# Shaping a minibinder against the chaperone Skp

A tyrosine, the only one in this binding site, sits beside a phenylalanine on a loop of Skp, a bacterial chaperone for outer membrane proteins. Skp is our target, and the binder is a helical protein of 68 residues. All structures and changes in binding here are computed predictions, not measurements.

Target sequence: MKKFILPLVVFFVSLSAMAQSKVGTIDSDLVIASLDEVAQVQKDLEAYGADLDRQFKELVSKYQAAVEAYQKVEATATEDDKKKKQEEIVGMEQDIQRFRQNSQGLIQIKQNELMQPLYQKVGQALDAVAREQNYTQVLTLNAGVAYFDPALDITDDVAKKLGVTLKSGEETGGQ

Starting binder: MNIPELIRQLQDYGKGNPEAERRVAKLKQRAEEIAAAGDQEGARFKLKLEMHVELSALRRQRKAELQQ

Backbone model:
Amino acid sequence: MKKFILPLVVFFVSLSAMAQSKVGTIDSDLVIASLDEVAQVQKDLEAYGADLDRQFKELVSKYQAAVEAYQKVEATATEDDKKKKQEEIVGMEQDIQRFRQNSQGLIQIKQNELMQPLYQKVGQALDAVAREQNYTQVLTLNAGVAYFDPALDITDDVAKKLGVTLKSGEETGGQ
Amino acid sequence: MNIPELIRQLQDYGKGNPEAERRVAKLKQRAEEIAAAGDQEGARFKLKLEMHVELSALRRQRKAELQQ
């Protein structure tokens, strides 16, 4: 029994050395920016912002009309009527301020909603490529990835799976 | 990533390359023009996409230089 133990130990060590992680990288921001759908997202976001601006202008217009109406009757109105109008005007001022503060958050929520299908589309292609090429993990390129091997970067393969051509800096900065 | 952070990373990755520095300066100028013109959401979205494309190109260039 002892005479045959050494060959068996060497075999198990070799098997363990073959079970390794394969960690890749993807530039998901570049893939997203290269999707044709980003043009429609831009248009939809612009339209959403224009609608918010229209609603804000309506609030301001109603406020201005209330102030003008109050000024016309101020000299002859009862103290109770003046108080009610003043409270209404203060409420409109508060509504205008709240709408302005909320609009920035609403735009961000809308952008996230419009981008969600694009994130899902890229994520599905990423998953397919990673499974096909036996990656155990794929890291999104960002400031936290200090080093990556271009041979293990799957950005081009994911773009190919999506049928998109990756944009280049020369195309965006050409002068 | 927000526009100020994108500009900072573009400047870092473009450092030492005069052509890259000019492209980054133009992107920064466009960000300032958009903010001055009322910060239209569609224009900001498009600029952020262009900044991401440029940043990706600069990262790839730096990686290629370090592997030589």

Each mutant is compared with the baseline, the best design so far, and its mutations carry forward only if it does better. Target residues are marked as Skp's; all others belong to the binder.

## The third helix and its surroundings

Are L49M and E54Q together positive, negative or null for affinity?

Prediction: Positive, most likely. On the third helix, Met49 keeps leucine's contacts with Skp's Ala33 and Val38, and its flexibility may suit that nonpolar patch. Gln54 sheds a charge and still grazes Skp's Gly169. Either could be responsible, and both enter the baseline.

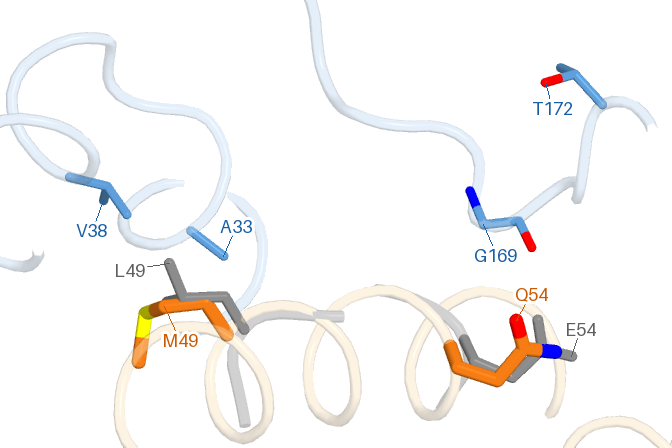
L49M and E54Q near Skp's Ala33, Val38, Gly169 and Thr172, with old side chains gray, new ones orange and target residues blue. Here and below, any dashes link polar atoms that lie close in one sampled model; the text follows the consensus of the predictions, so the two can differ.

Do K46L and R59Y improve affinity for the target?

Prediction: No, affinity drops sharply. Leu46 lies against Skp's Gln42 as lysine does, but Tyr59 trades a salt bridge with Skp's Asp27 for contact with its Leu141. The binder shifts, and Lys63 loses its hydrogen bond to the backbone of Skp's Phe148. This wider disturbance may explain the drop.

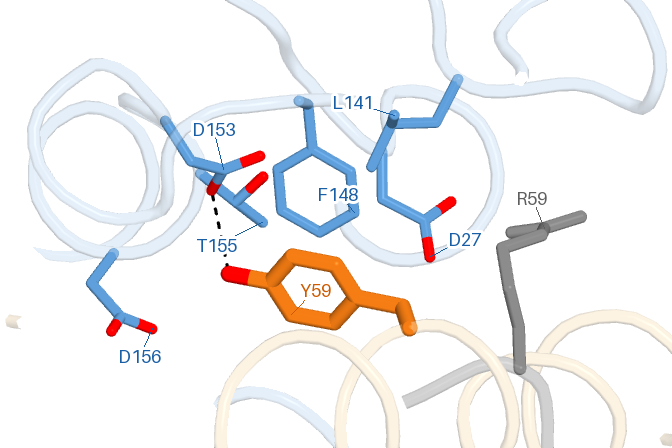
R59Y with Skp's Asp27, Leu141 and Phe148.

Could R23Y and A57L boost binding?

Prediction: No, they likely reduce it. Arg23, on the second helix, rests against Skp's Glu171, whereas tyrosine only skims the residues just beyond, so a favorable pairing of charges may be lost. Leu57, like alanine, hardly reaches the target.

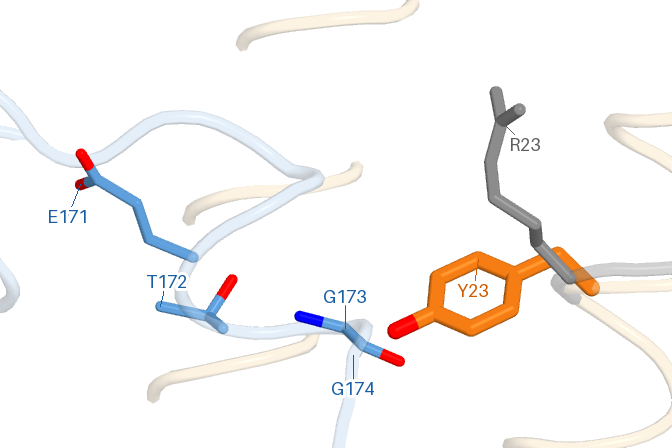
R23Y beside Skp's Glu171 through Gly174.

With D39T and E41K, would the binder hold the target more firmly?

Prediction: No, far less firmly. In the baseline, loop residue Asp39 lies near Skp's like-charged Asp53, and Glu41 meets Skp's Ile107. The mutant cannot be placed reliably on the target, so there are no new contacts to explain the loss.

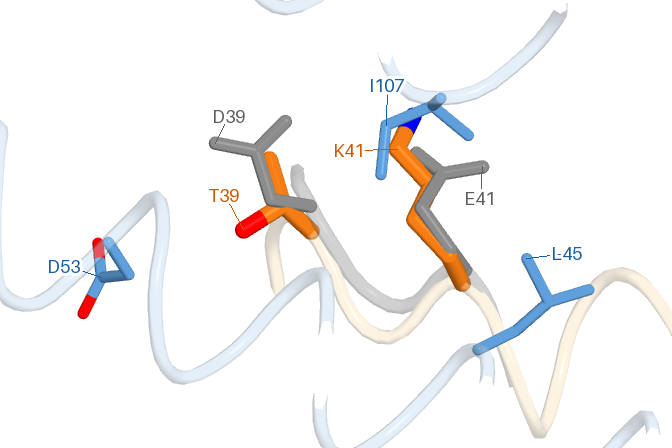
E41K and D39T with Skp's Leu45, Asp53 and Ile107.

## The middle of the interface

How do G42D and S56Y rate for affinity: positive, negative or null?

Prediction: Strongly negative, most likely. Gly42 sits close to Skp's Gln42, Leu45 and Glu46, while Ser56 hydrogen-bonds to Skp's Asp27 and touches its Leu30. No dependable complex emerges for the mutant, perhaps because one or both positions lack room for a larger residue.

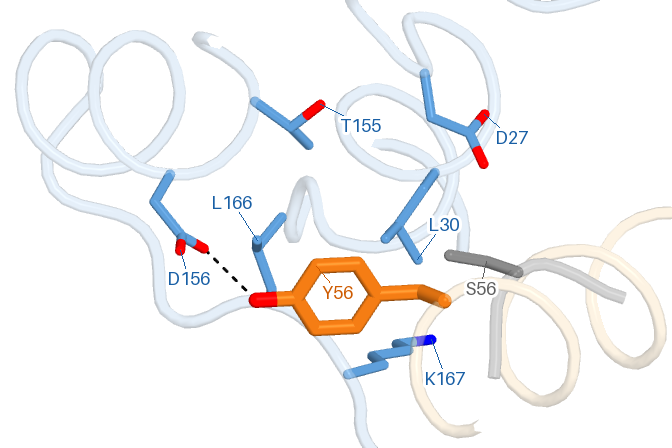
S56Y with Skp's Asp27, Leu30 and Thr155.

Can you tell whether K26E and H52L improve affinity?

Prediction: Affinity is about steady. Glu26 gives up lysine's hydrogen bond to Skp's Gln175, and Leu52 takes over histidine's contact with Skp's Asp29. Neither original side chain seems essential.

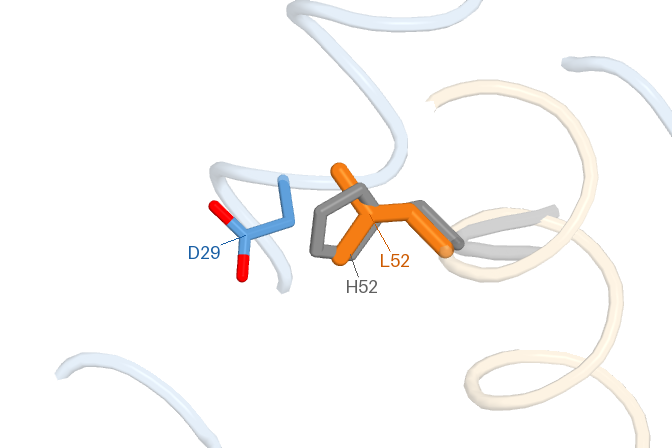
H52L next to Skp's Asp29.

Could F45M and Q67I strengthen binding?

Prediction: No, they likely weaken it greatly. Phe45 nestles among Skp's Val38, Val41, Gln42, Leu45, Gln111 and Met115, while Gln67 only brushes Skp's Pro150. The mutant has no convincing bound arrangement. Losing a broad, rigid ring from that largely nonpolar pocket is the likelier cause.

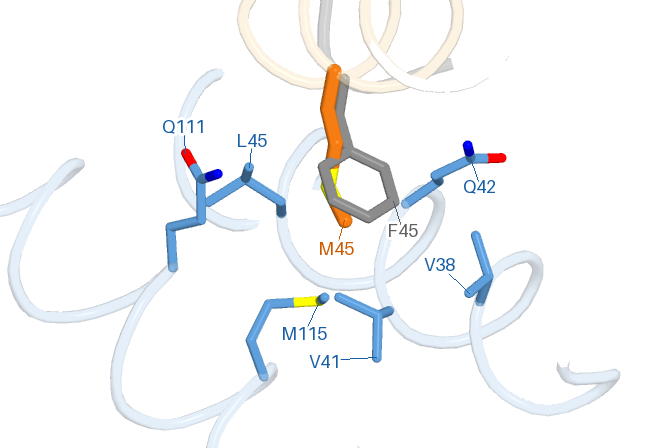
F45M among Skp's Val38, Val41, Leu45 and Met115.

Given V53W and R60N, would the binder grip more firmly?

Prediction: No, much less firmly. Val53 fits against Skp's Leu30 and Lys167, while Arg60 makes only glancing contacts. The mutant's placement is uncertain, but tryptophan may be too bulky for valine's space.

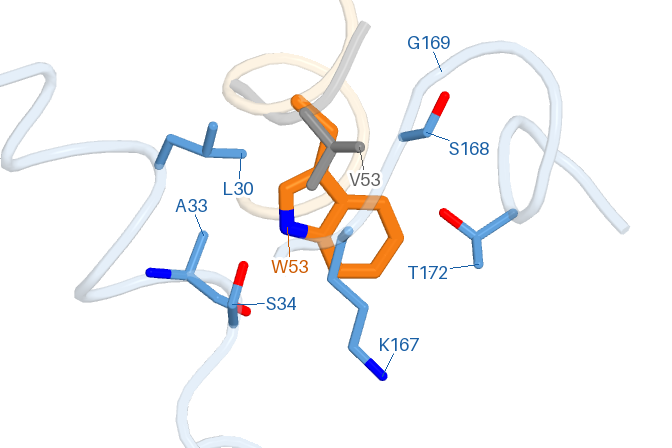
V53W with Skp's Leu30, Ala33 and Lys167.

Is F45N with V53Q positive, negative or null for affinity?

Prediction: Very negative, most likely. Polar amides replace the nonpolar side chains facing Skp's Val38 pocket and its Leu30, and no trustworthy complex results. Burying amides without hydrogen-bond partners is costly, which could apply at either position.

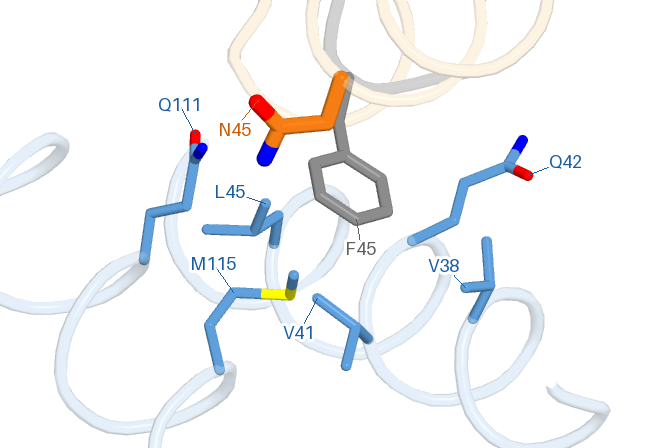
F45N, laid onto the earlier design's pose, among Skp's Val38, Val41, Leu45 and Met115.

## The two ends of the third helix

Do E41P and R60Y raise the binder's affinity?

Prediction: Yes, affinity improves. Pro41 keeps the contact with Skp's Ile107 and adds its Gly49; proline often suits the start of a helix. Tyr60 replaces a loosely engaged arginine, lying against Skp's Asp27, Leu141 and Phe148 and hydrogen-bonding to its Asp153 and Thr155. Either may help, and both join the baseline.

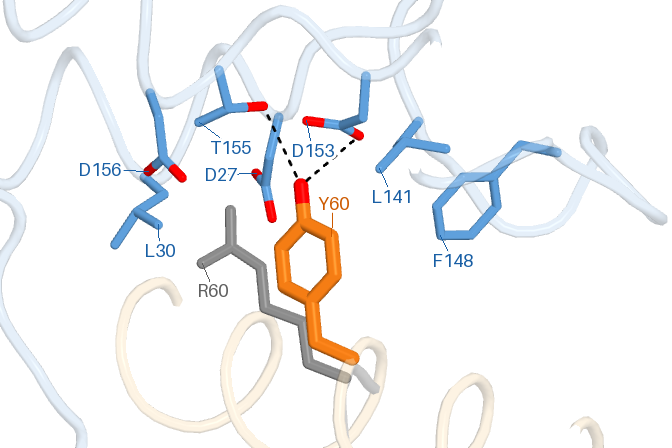
R60Y with Skp's Asp27, Leu141, Phe148, Asp153 and Thr155.

Could D39L and K63N enhance binding?

Prediction: Yes, they likely enhance it. Asp39 has no stable partner, whereas Leu39 reaches Skp's Arg100 and Ser103, plausibly burying more surface. Asn63 loses lysine's contact with Skp's Pro150 but keeps the backbone hydrogen bond to its Phe148. Nearby, Gln67 gains a hydrogen bond to Skp's Tyr147. Both mutations carry forward.

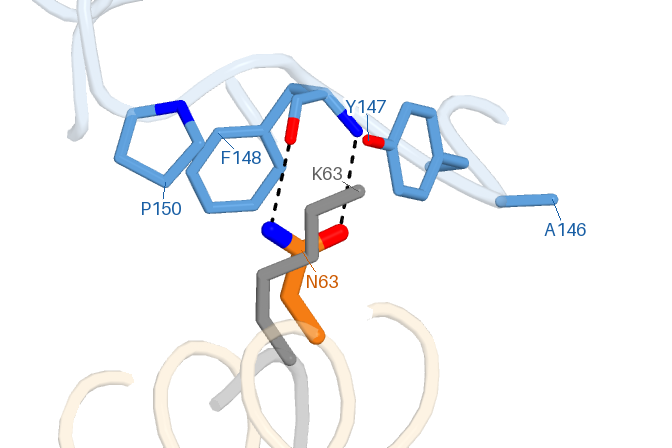
K63N beside Skp's Tyr147, Phe148 and Pro150.

## Along the target's loops

Carrying Y13Q and E50T, would the binder hold on more firmly?

Prediction: No, about as firmly as before. On the first helix, Gln13 loses tyrosine's faint contacts with Skp's Asn142 and Ala143. Thr50 touches Skp's Thr172 more lightly than glutamate does. Arg59 also loses its salt bridge to Skp's Asp27, suggesting that this bridge is dispensable here.

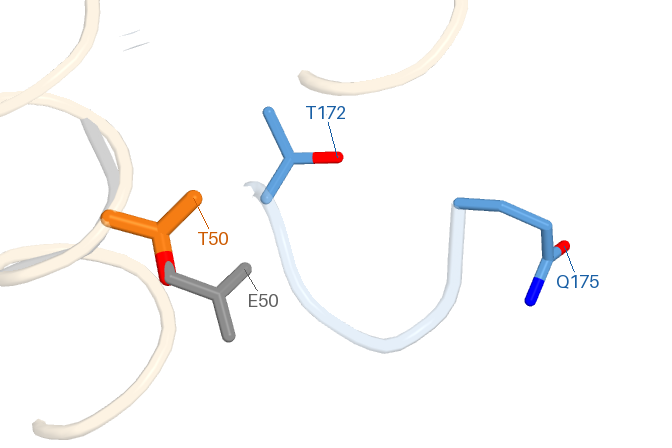
E50T near Skp's Thr172 and Gln175.

Would you rate V53L and Q67R as positive, negative or null for affinity?

Prediction: Null, most likely. Leu53 stays nonpolar and exchanges Skp's Leu30 for its Ala33. Arg67 preserves glutamine's contacts with Skp's Tyr147 and Pro150 and adds a salt bridge to its Asp149, with no net benefit for the pair.

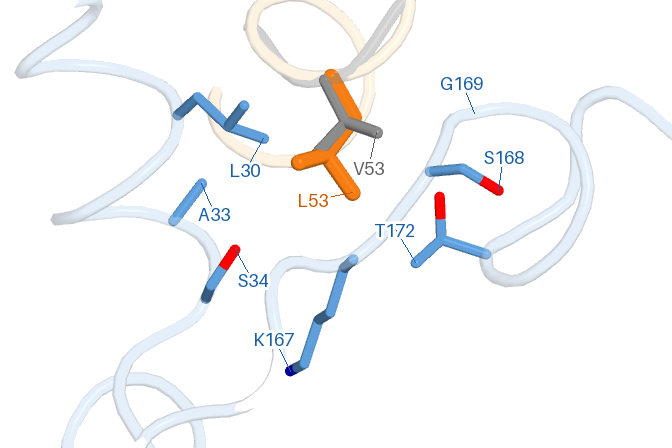
V53L with Skp's Leu30, Ala33, Lys167 and Ser168.

Does affinity improve with G38S and N63M?

Prediction: No, it drops steeply. Met63 lies against Skp's Tyr147 and Phe148 but cannot make asparagine's hydrogen bond to the backbone, and Gln67 loses hold of that tyrosine. Ser38 newly grazes Skp's Asp53 and may strain a binder loop suited to glycine. Either mutation could be to blame.

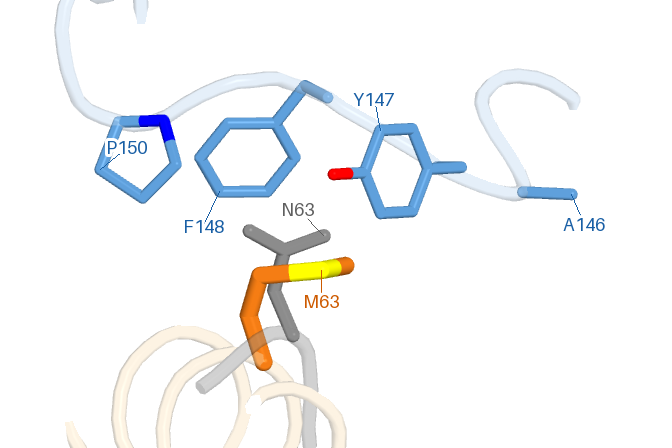
N63M beside Skp's Ala146, Tyr147 and Phe148.

Might R30E and Q54E boost binding?

Prediction: No, binding likely stays level. Position 30 has no lasting target contact in either form. Glu54 loses the hydrogen bond that glutamine makes in this baseline to the backbone of Skp's Gly169, so that bond appears to matter little.

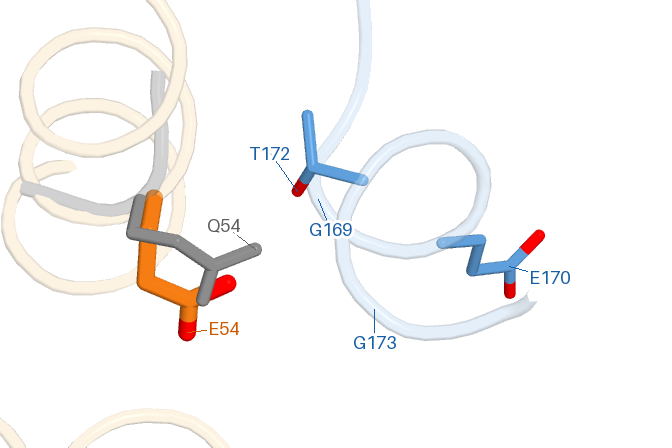
Q54E near Skp's Gly169, Glu170 and Thr172.

With Y60R and Q61L in place, would the hold be firmer?

Prediction: No, about as firm as before. Arg60 replaces tyrosine's packing with salt bridges to Skp's Asp27 and Asp153, and still hydrogen-bonds to its Thr155. Position 61 makes no steady contact either way. This acidic patch seems to accept both residues, which cautions against crediting tyrosine alone for the earlier gain.

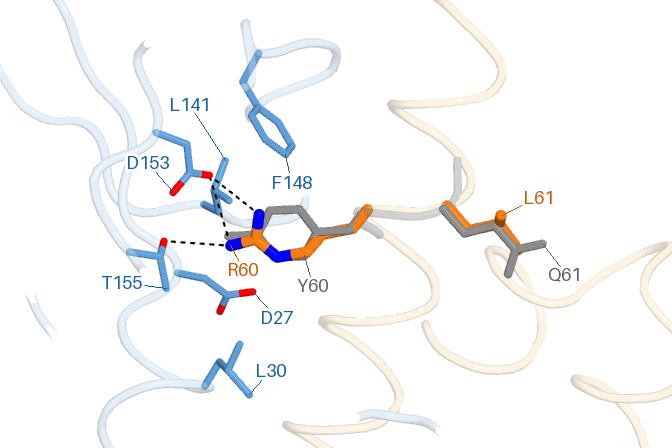
Y60R and Q61L with Skp's Asp27, Asp153 and Thr155.

Are E50I and L66F positive, negative or null for affinity?

Prediction: Null, most likely. Ile50 still meets Skp's Thr172, and Phe66, like leucine, leans on Skp's Tyr147. Gln54 gains a hydrogen bond to Skp's Thr172, but the baseline stands.

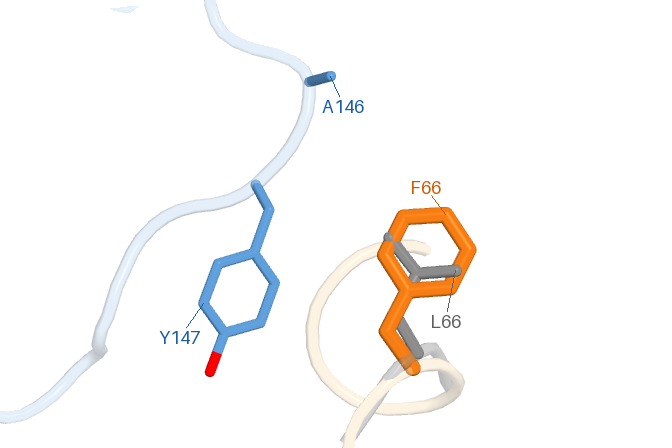
L66F beside Skp's Ala146 and Tyr147.

## The whole interface

The best design carries D39L, E41P, L49M, E54Q, R60Y and K63N, and is predicted to bind far better than the start.

Final binder: MNIPELIRQLQDYGKGNPEAERRVAKLKQRAEEIAAAGLQPGARFKLKMEMHVQLSALRYQRNAELQQ

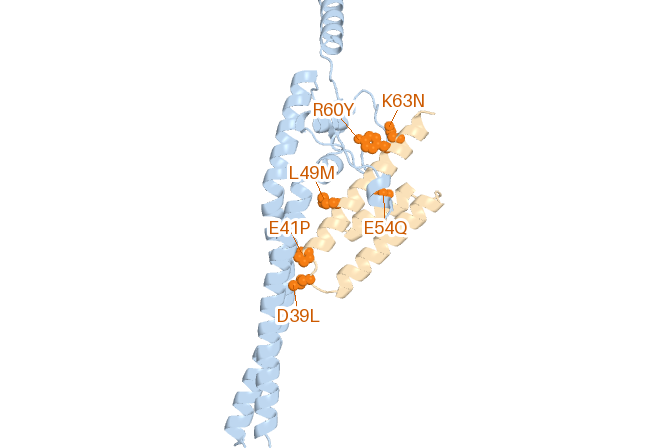
The final complex, with Skp pale blue, the binder pale orange and side chains that differ from the start as orange spheres.

The predictions favor an interface carried by the third helix. Its center has phenylalanine at 45 for the pocket around Skp's Val38, methionine at 49, a modest nonpolar residue such as valine or leucine at 53, and a small hydrogen-bonding residue at 56. At one end, leucine at 39 and proline at 41 meet Skp's helical surface. At the other, the favored choices are tyrosine or arginine at 60, a donor at 63 for the backbone of Skp's Phe148, and glutamine or arginine at 67 for Skp's Tyr147. Positions 50, 52, 54 and 66 appear more tolerant.

The predictions argue against removing the ring at 45, putting large aromatics at 53, 56 or 59, replacing the glycines at 38 and 42, or losing the hydrogen bond at 63. Because the mutations come in pairs, each preference remains an inference.